Interviewer: What chemical problem does this site pose? The target is a death-on-curing family toxin from a type II toxin-antitoxin system of Weissella cibaria, and the binder is a nanobody.

The target sequence is: MSQVKYLTAAEVLHLNETAIATLGGGNAGVQSPRAFDVVITQPQQIVFGQEMYPTIWLKAAYMMQQIVKTPVFVDGSKRTAMLVVQTFLTANGYDPRQIFLKMYRRLRLK

The starting nanobody is: DVQLQASGGGSVQAGGSLRLSCVASQNLSKFYLMGWYRQVPGSQRERVALIIAESATYAGSVEGRFTISRDNAKNSIYLQMNNLKPEDSAVYYCRAWDFYSYWGQGTQVTVSS

Predicted complex (target, then binder):
Amino acid sequence: MSQVKYLTAAEVLHLNETAIATLGGGNAGVQSPRAFDVVITQPQQIVFGQEMYPTIWLKAAYMMQQIVKTPVFVDGSKRTAMLVVQTFLTANGYDPRQIFLKMYRRLRLK
Amino acid sequence: DVQLQASGGGSVQAGGSLRLSCVASQNLSKFYLMGWYRQVPGSQRERVALIIAESATYAGSVEGRFTISRDNAKNSIYLQMNNLKPEDSAVYYCRAWDFYSYWGQGTQVTVSS
């Protein structure tokens, strides 16, 4: 728990702003504040003494899926999801290229 | 074409300080994540510090002793290294990400006991 570095709301919003800047168009910003809060808080949820997302992969997969499938941001959802996952994995000492491929397969297969 | 130039390494006695600099050829706003890594011969590069906008995270072995910072006007990030230990001796690399990642050339830090 204390070993996992979770992204803050400000950090995730910054990643959306960066995603928009690299797209060359679109508007940064949160479209659904409730969905945004869920992206921030859900990966670290503990229910009945158990983590809802007990592995780094499940946490990253959840954030990616939520950002892509729900209108969290005004624009840039797919690119933001990639940046969020890359940043989260890198901050926790993982190589995002290897884990990103595994996450892609799990999301498509399950 | 992104270029990162790291500098500021050198030799220092244990307990000393050094400040590393990394200058980017492009505006830092292009990068969503920047940081410093280090490598001793025979090992993989290890994460030392990362910065996301103004938010920093550190490896446990350097927390409280090292500080990463950025200066957007100078297209630079810095690593202030205080209370250096012999185990901090390594080649230090800066790294930046847009959708690709880019490495600077290393700068050697040598800490004598």
């Amino acid at each position: 728990m204390s070993q996992v570095k979770y992204l803050t709301a400000a950090e995730v919003l910054h990643l959306n702003e960066t995603a928009i800047a690299t797209l060359g168009g679109g508007n940064a910003g949160v479209q659904s504040p409730r969905a945004f809060d869920v992206v921030i808080t859900q990966p670290q949820q503990i229910v009945f003494g158990q983590e809802m997302y007990p592995t780094i992969w499940l946490k990253a997969a959840y954030m990616m899926q939520q950002i892509v499938k729900t209108p969290v941001f005004v624009d840039g959802s797919k690119r933001t999801a990639m940046l969020v996952v890359q940043t989260f994995l890198t901050a926790n000492g993982y190589d995002p290229r290897q884990i990103f491929l595994k996450m892609y397969r799990r999301l498509r297969l399950k | 074409d992104v270029q990162l130039q790291a500098s500021g390494g050198g030799s220092v006695q244990a307990g000393g300080s050094l400040r590393l600099s990394c200058v980017a050829s492009q505006n830092l706003s292009k990068f969503y994540l920047m940081g410093w890594y280090r490598q001793v011969p025979g090992s993989q590069r290890e994460r030392v510090a990362l910065i996301i906008a103004e938010s920093a995270t550190y490896a446990g072995s350097v927390e409280g002793r090292f500080t990463i910072s950025r200066d957007n006007a100078k297209n630079s990030i810095y690593l202030q290294m205080n209370n250096l230990k012999p185990e901090d001796s390594a080649v230090y690399y800066c790294r930046a990400w847009d959708f690709y990642s880019y490495w600077g050339q290393g700068t050697q830090v040598t800490v004598s006991s």

Designer: The surface is largely helical and mixes greasy side chains with polar and charged ones, so a binder must cover the former while giving the latter hydrogen-bond partners. All structures and outcomes here come from modelling the interface, not from measurement. Numbering runs sequentially along each chain, without an antibody scheme.

At the start, binder Y32 in CDR1 lies against target L15, T18, L83 and Q86. In CDR2, I52 and S55 meet target E11. In CDR3, W97 rests on target T90, and F99 on T22, R79, M82 and L83.

Interviewer: What does S29L/Y32F/A53G/A56L do to the nanobody?

Designer: It is predicted to destabilize the complex, and no reliable pose emerges. Previously, binder S29 grazes target T18, A53 touches H14, and A56 has no steady contact. Y32 hydrogen-bonds to target Q86, which a phenylalanine side chain cannot do. That may matter, but four simultaneous mutations obscure the cause.

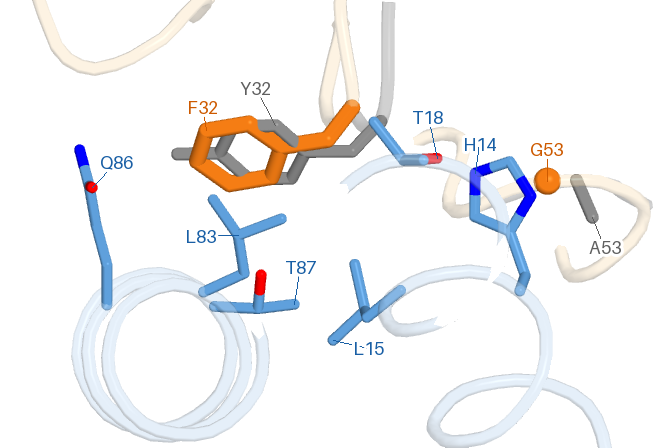
Y32F and A53G are shown near target H14, L15 and Q86, with old side chains gray, new ones orange and target residues blue. Here and below, any dashes link polar atoms that lie close in one sampled model; only those that persist from model to model count as bonds in the text.

Interviewer: And A53G alone?

Designer: This mutation is predicted to stabilize the complex and gives a new running best. Alanine's packing against target H14 gives way to a hydrogen bond from the binder's backbone. Removing the methyl group plausibly lets CDR2 approach more closely or bend more freely.

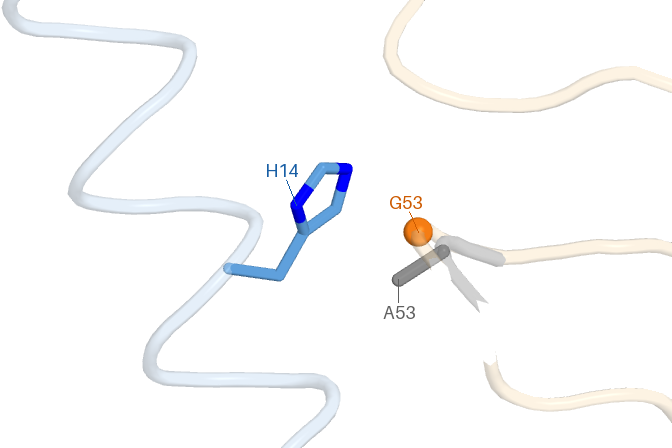
A53G is shown beside target H14.

Interviewer: With G53 in place, what about S55V/D98G?

Designer: The prediction is a strongly destabilized complex, with no dependable binding geometry. Binder S55 packs against target E11 and hydrogen-bonds to it, whereas valine has no hydroxyl to offer a carboxylate. D98 has no steady contact, though glycine could loosen CDR3, so either mutation might be responsible.

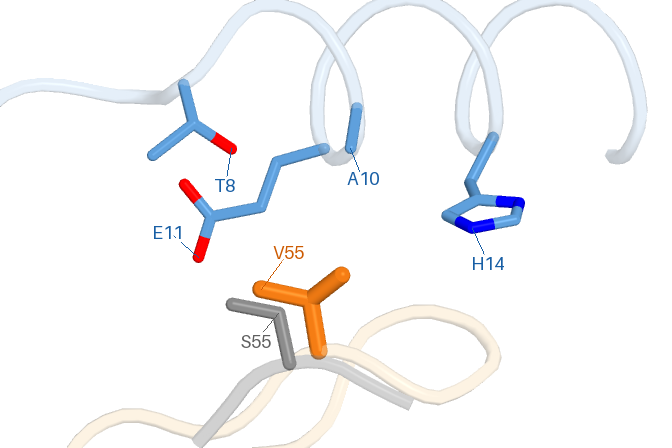
S55V is shown with target T8, A10, E11 and H14.

Interviewer: How does Y32E/G53E/Y58Q/Y100L fare?

Designer: It is predicted to destabilize the complex severely, leaving the nanobody's placement uncertain. Glutamate replaces both the ring against target L15 and L83 and the glycine bonded to H14. Charge beside those leucines could be costly, as could bulk at 53. Binder Y58 and Y100 have no steady contacts to lose, but this mutant cannot separate the effects.

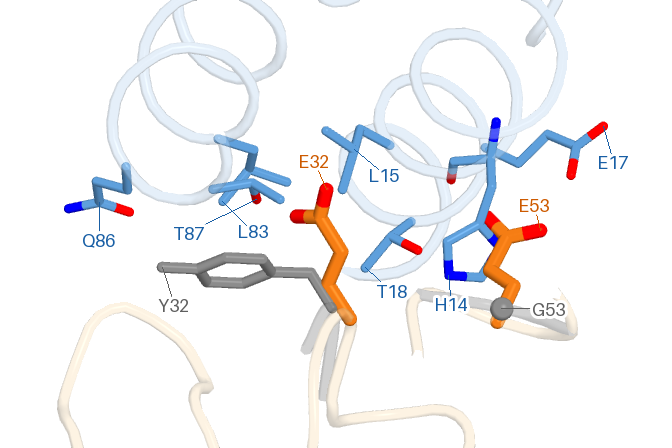
Y32E and G53E are laid onto the earlier design's pose near target H14, L15, L83 and Q86.

Interviewer: What happens with Y32H/W97V?

Designer: The pair is predicted to stabilize the complex, so the running best takes both. Binder H32 gives up tyrosine's packing on target T18 and L83, but keeps L15, T87 and the hydrogen bond to Q86, and adds a hydrogen bond to T87. A compact ring with two nitrogens seems suited to those polar neighbors. V97 still touches target T90, as the much larger tryptophan does.

The surroundings shift too. Binder L33 trades target T90 for A91, L50 leaves T90, and I52 leaves T87. Binder D98 gains a backbone hydrogen bond to target Q86, and Y100 reaches R97. Neither mutation can take the credit alone.

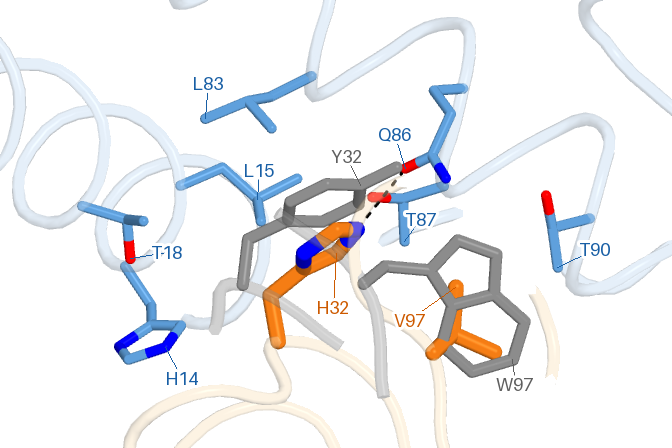
Y32H and W97V are shown with target L15, Q86, T87 and T90.

Interviewer: What about I52V in CDR2?

Designer: A large destabilization is predicted, and the model cannot settle on a pose. Binder I52 packs against target E11. Valine is only one carbon shorter, which suggests that the extra reach matters, either for that contact or for supporting the loop.

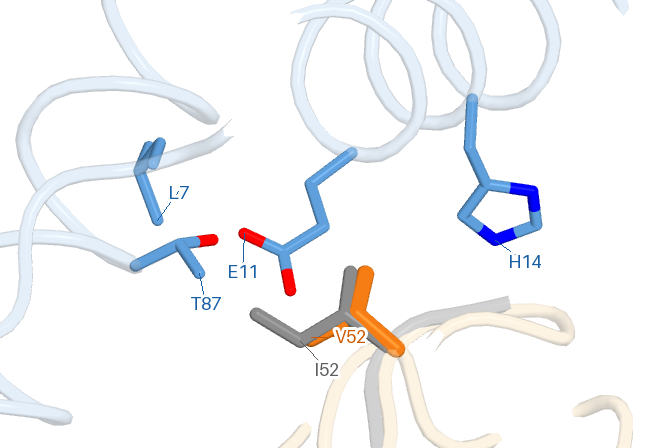
I52V is laid onto the earlier design's pose near target L7, E11, H14 and T87.

Interviewer: And G53L?

Designer: Leucine is predicted to destabilize the complex sharply, with no trustworthy pose. In the running best, binder G53 only brushes target H14. Since glycine also outperforms alanine, I infer that this spot has little room or needs glycine's backbone freedom.

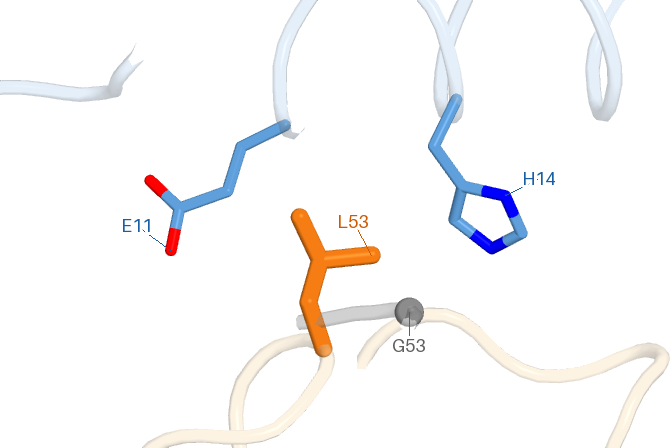
G53L is shown beside target E11 and H14.

Interviewer: What comes of S29A/K30R/E54D/F99W?

Designer: This mutant is predicted to stabilize the complex and becomes the running best. Binder positions 29, 30 and 54 make no steady target contact before or after. F99 by now only skims target Q86, while W99 packs against both Q86 and F100. The larger ring spanning that gap is a plausible explanation, though the other mutations could contribute indirectly.

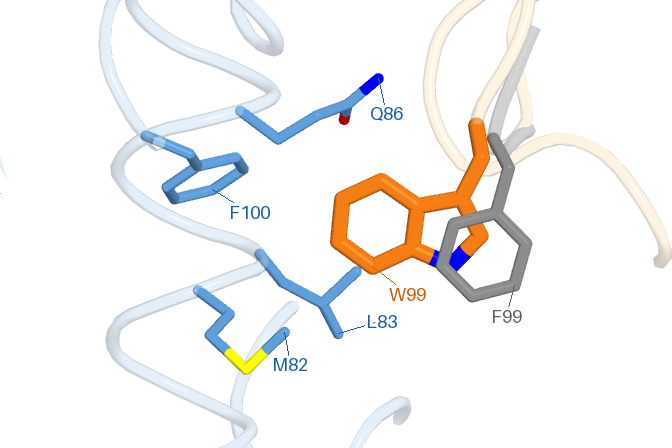
F99W is shown with target M82, L83, Q86 and F100.

Interviewer: Does Y100K change anything?

Designer: Predicted stability is essentially unchanged, and tyrosine stays. Binder Y100 has just a glancing contact with target R97, and lysine has no steady partner, so this position appears peripheral.

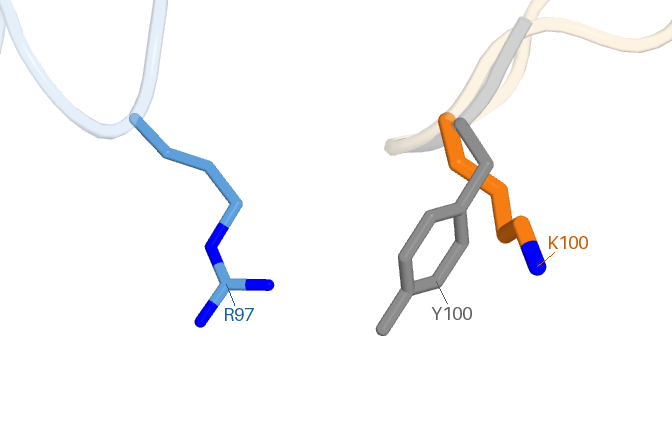
Y100K is shown near target R97.

Interviewer: What does L50W do?

Designer: It is predicted to destabilize the complex greatly. Like leucine, the binder's tryptophan contacts target K5 and A91, and W99 even gains a backbone hydrogen bond to Q86. However, binder H32 stops packing on target T87, and framework R47 and CDR3 R95 lose hydrogen bonds to the backbones of target Q3 and T90, respectively. The bulky ring may nudge the nanobody out of position.

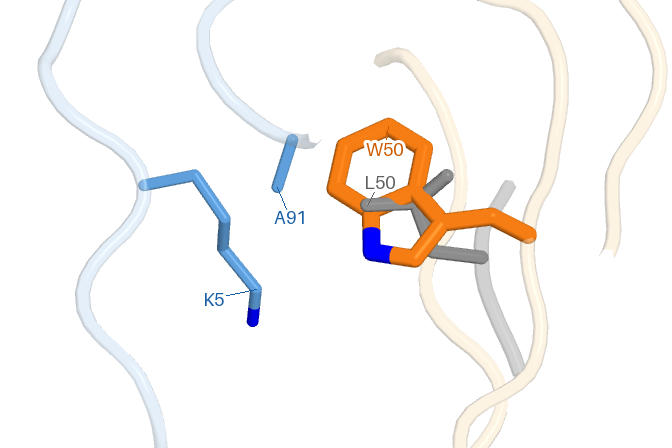
L50W is shown with target K5 and A91.

Interviewer: And G53V/S101G?

Designer: Here the complex is predicted to be heavily destabilized, without a credible pose. Beforehand, binder G53 lightly touches target H14, and S101 lightly touches T90. Branched valine could cause the same trouble as leucine at 53, although the second mutation prevents a firm assignment.

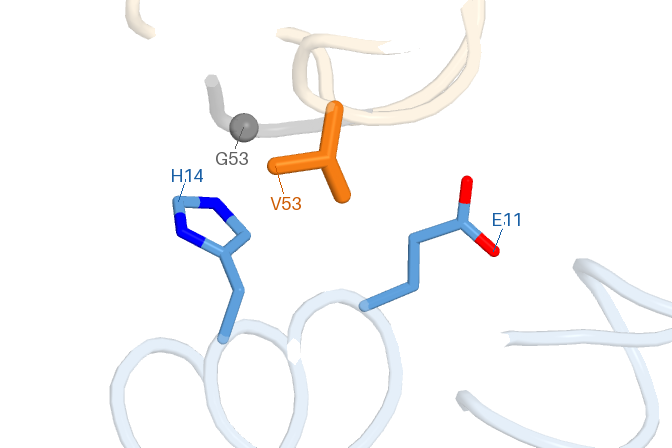
G53V is shown beside target E11 and H14.

Interviewer: How about L33V/S55R/V97D/D98G?

Designer: Together they are predicted to destabilize the complex drastically, and no clear arrangement forms. All four binder residues have contacts at stake: L33 with target T87 and A91, S55 with E11, V97 with T90, and D98's backbone with Q86. Arginine could in principle pair with E11, but any such benefit fails to rescue this combination.

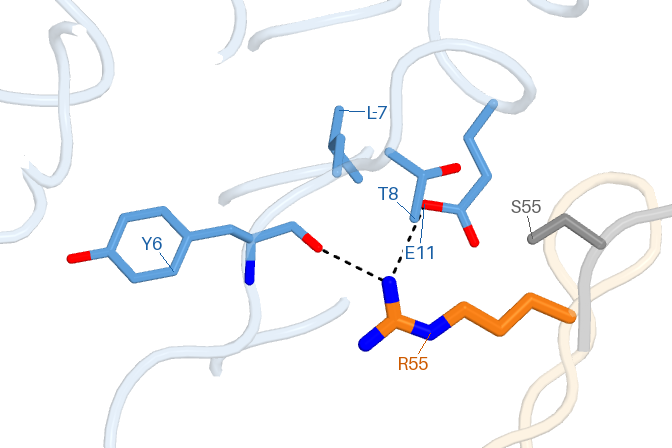
S55R is shown with target Y6, L7, T8 and E11.

Interviewer: What is the effect of L28I in CDR1?

Designer: It is predicted to leave stability about the same, so the running best keeps leucine. Neither side chain steadily contacts the target. The hydrogen bonds from binder R47 to target Q3 and from R95 to T90 disappear, as does L50's contact with K5. Those bonds therefore look dispensable, and their loss alone probably does not explain L50W.

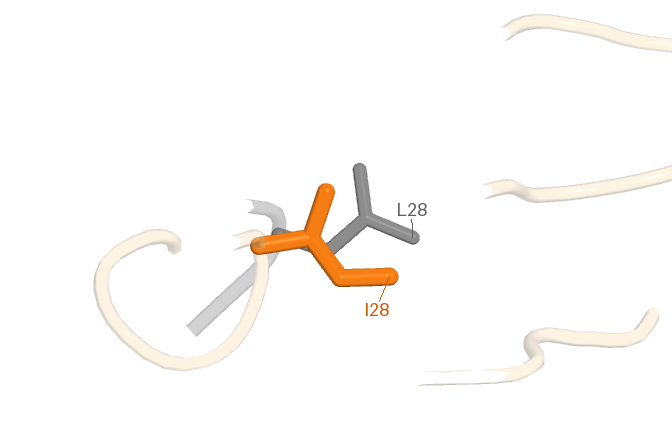
L28I is shown with no target residue close enough to draw.

Interviewer: And S55L?

Designer: The model predicts a far less stable complex and finds no convincing pose. This mutation isolates binder position 55, replacing the small hydrogen-bond partner of target E11 with a larger hydrocarbon. Serine's hydroxyl, its size or both seem important, consistent with the mutants carrying valine and arginine.

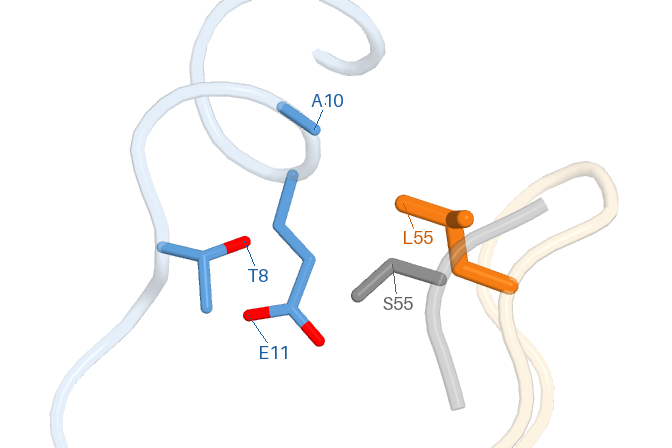
S55L is shown with target T8, A10 and E11.

Interviewer: What about G53M/S101D?

Designer: Strong destabilization is predicted, with the docking left unresolved. The original binder residues only graze target H14 and T90. Methionine may be too large despite its flexibility, but the new charge at 101 could also be to blame.

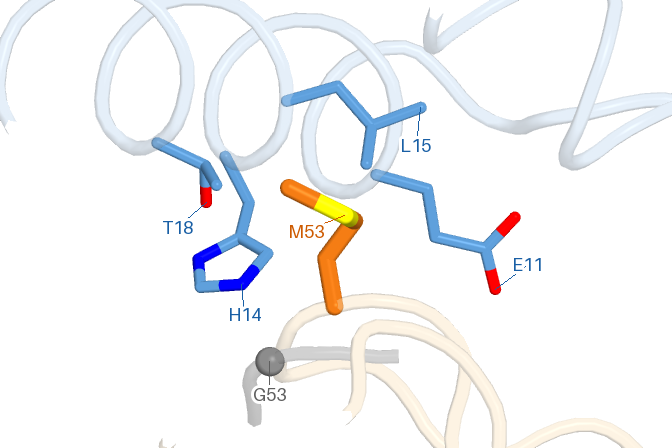
G53M is laid onto the earlier design's pose near target E11, H14, L15 and T18.

Interviewer: How does L33I fare?

Designer: It is predicted to destabilize the complex substantially. Binder residue 33 keeps target T87 but swaps A91 for T90. Its neighbor H32 picks up target L83 while losing both its packing and its hydrogen bond with T87, and binder R47 releases Q3. Moving the branch nearer the backbone may displace the histidine.

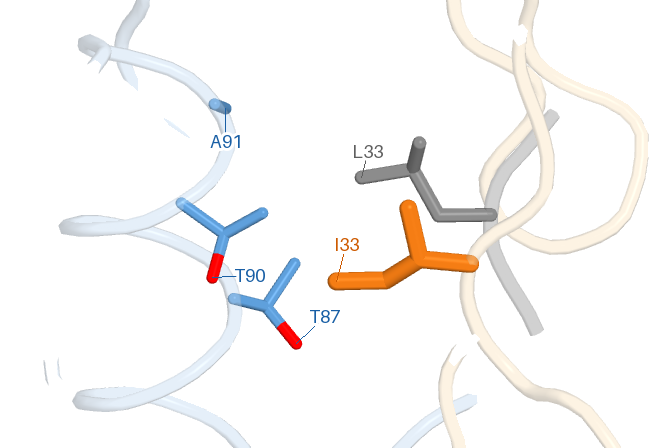
L33I is shown with target T87, T90 and A91.

Interviewer: Which design comes out best overall?

Designer: The one carrying S29A/K30R/Y32H/A53G/E54D/W97V/F99W. It is predicted to form a far more stable complex than the starting nanobody, although confidence in its interface is only moderate.

Its sequence is: DVQLQASGGGSVQAGGSLRLSCVASQNLARFHLMGWYRQVPGSQRERVALIIGDSATYAGSVEGRFTISRDNAKNSIYLQMNNLKPEDSAVYYCRAVDWYSYWGQGTQVTVSS

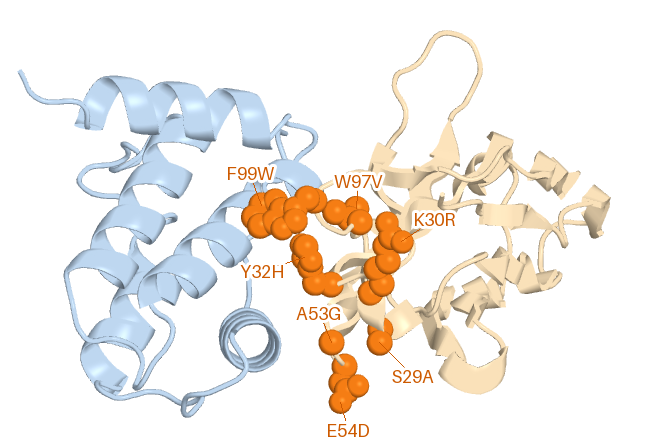
The whole final complex is shown with the target pale blue, the binder pale orange and the side chains that differ from the start as orange spheres.

Interviewer: So what does this target want from a binder?

Designer: The predictions favor a close fit along the helix bearing target Q86, T87, T90 and A91. That means a polar ring at binder 32 to bond with Q86 and T87, with leucine at 33 beside it. In CDR3, they favor compact V97 on target T90, D98's backbone against Q86, and a broad aromatic at 99 reaching F100, though H32, V97 and W99 all arrive alongside other mutations.

In CDR2, they favor leucine at 50 against target K5 and A91, isoleucine at 52 and a small hydroxyl-bearing residue at 55 against E11, and glycine at 53 near H14. Binder positions 28 and 100 look more tolerant. The changes to avoid, by these predictions, are bulk at 50 or 53, a greasy side chain at 55, shortening at 52 and altered branching at 33.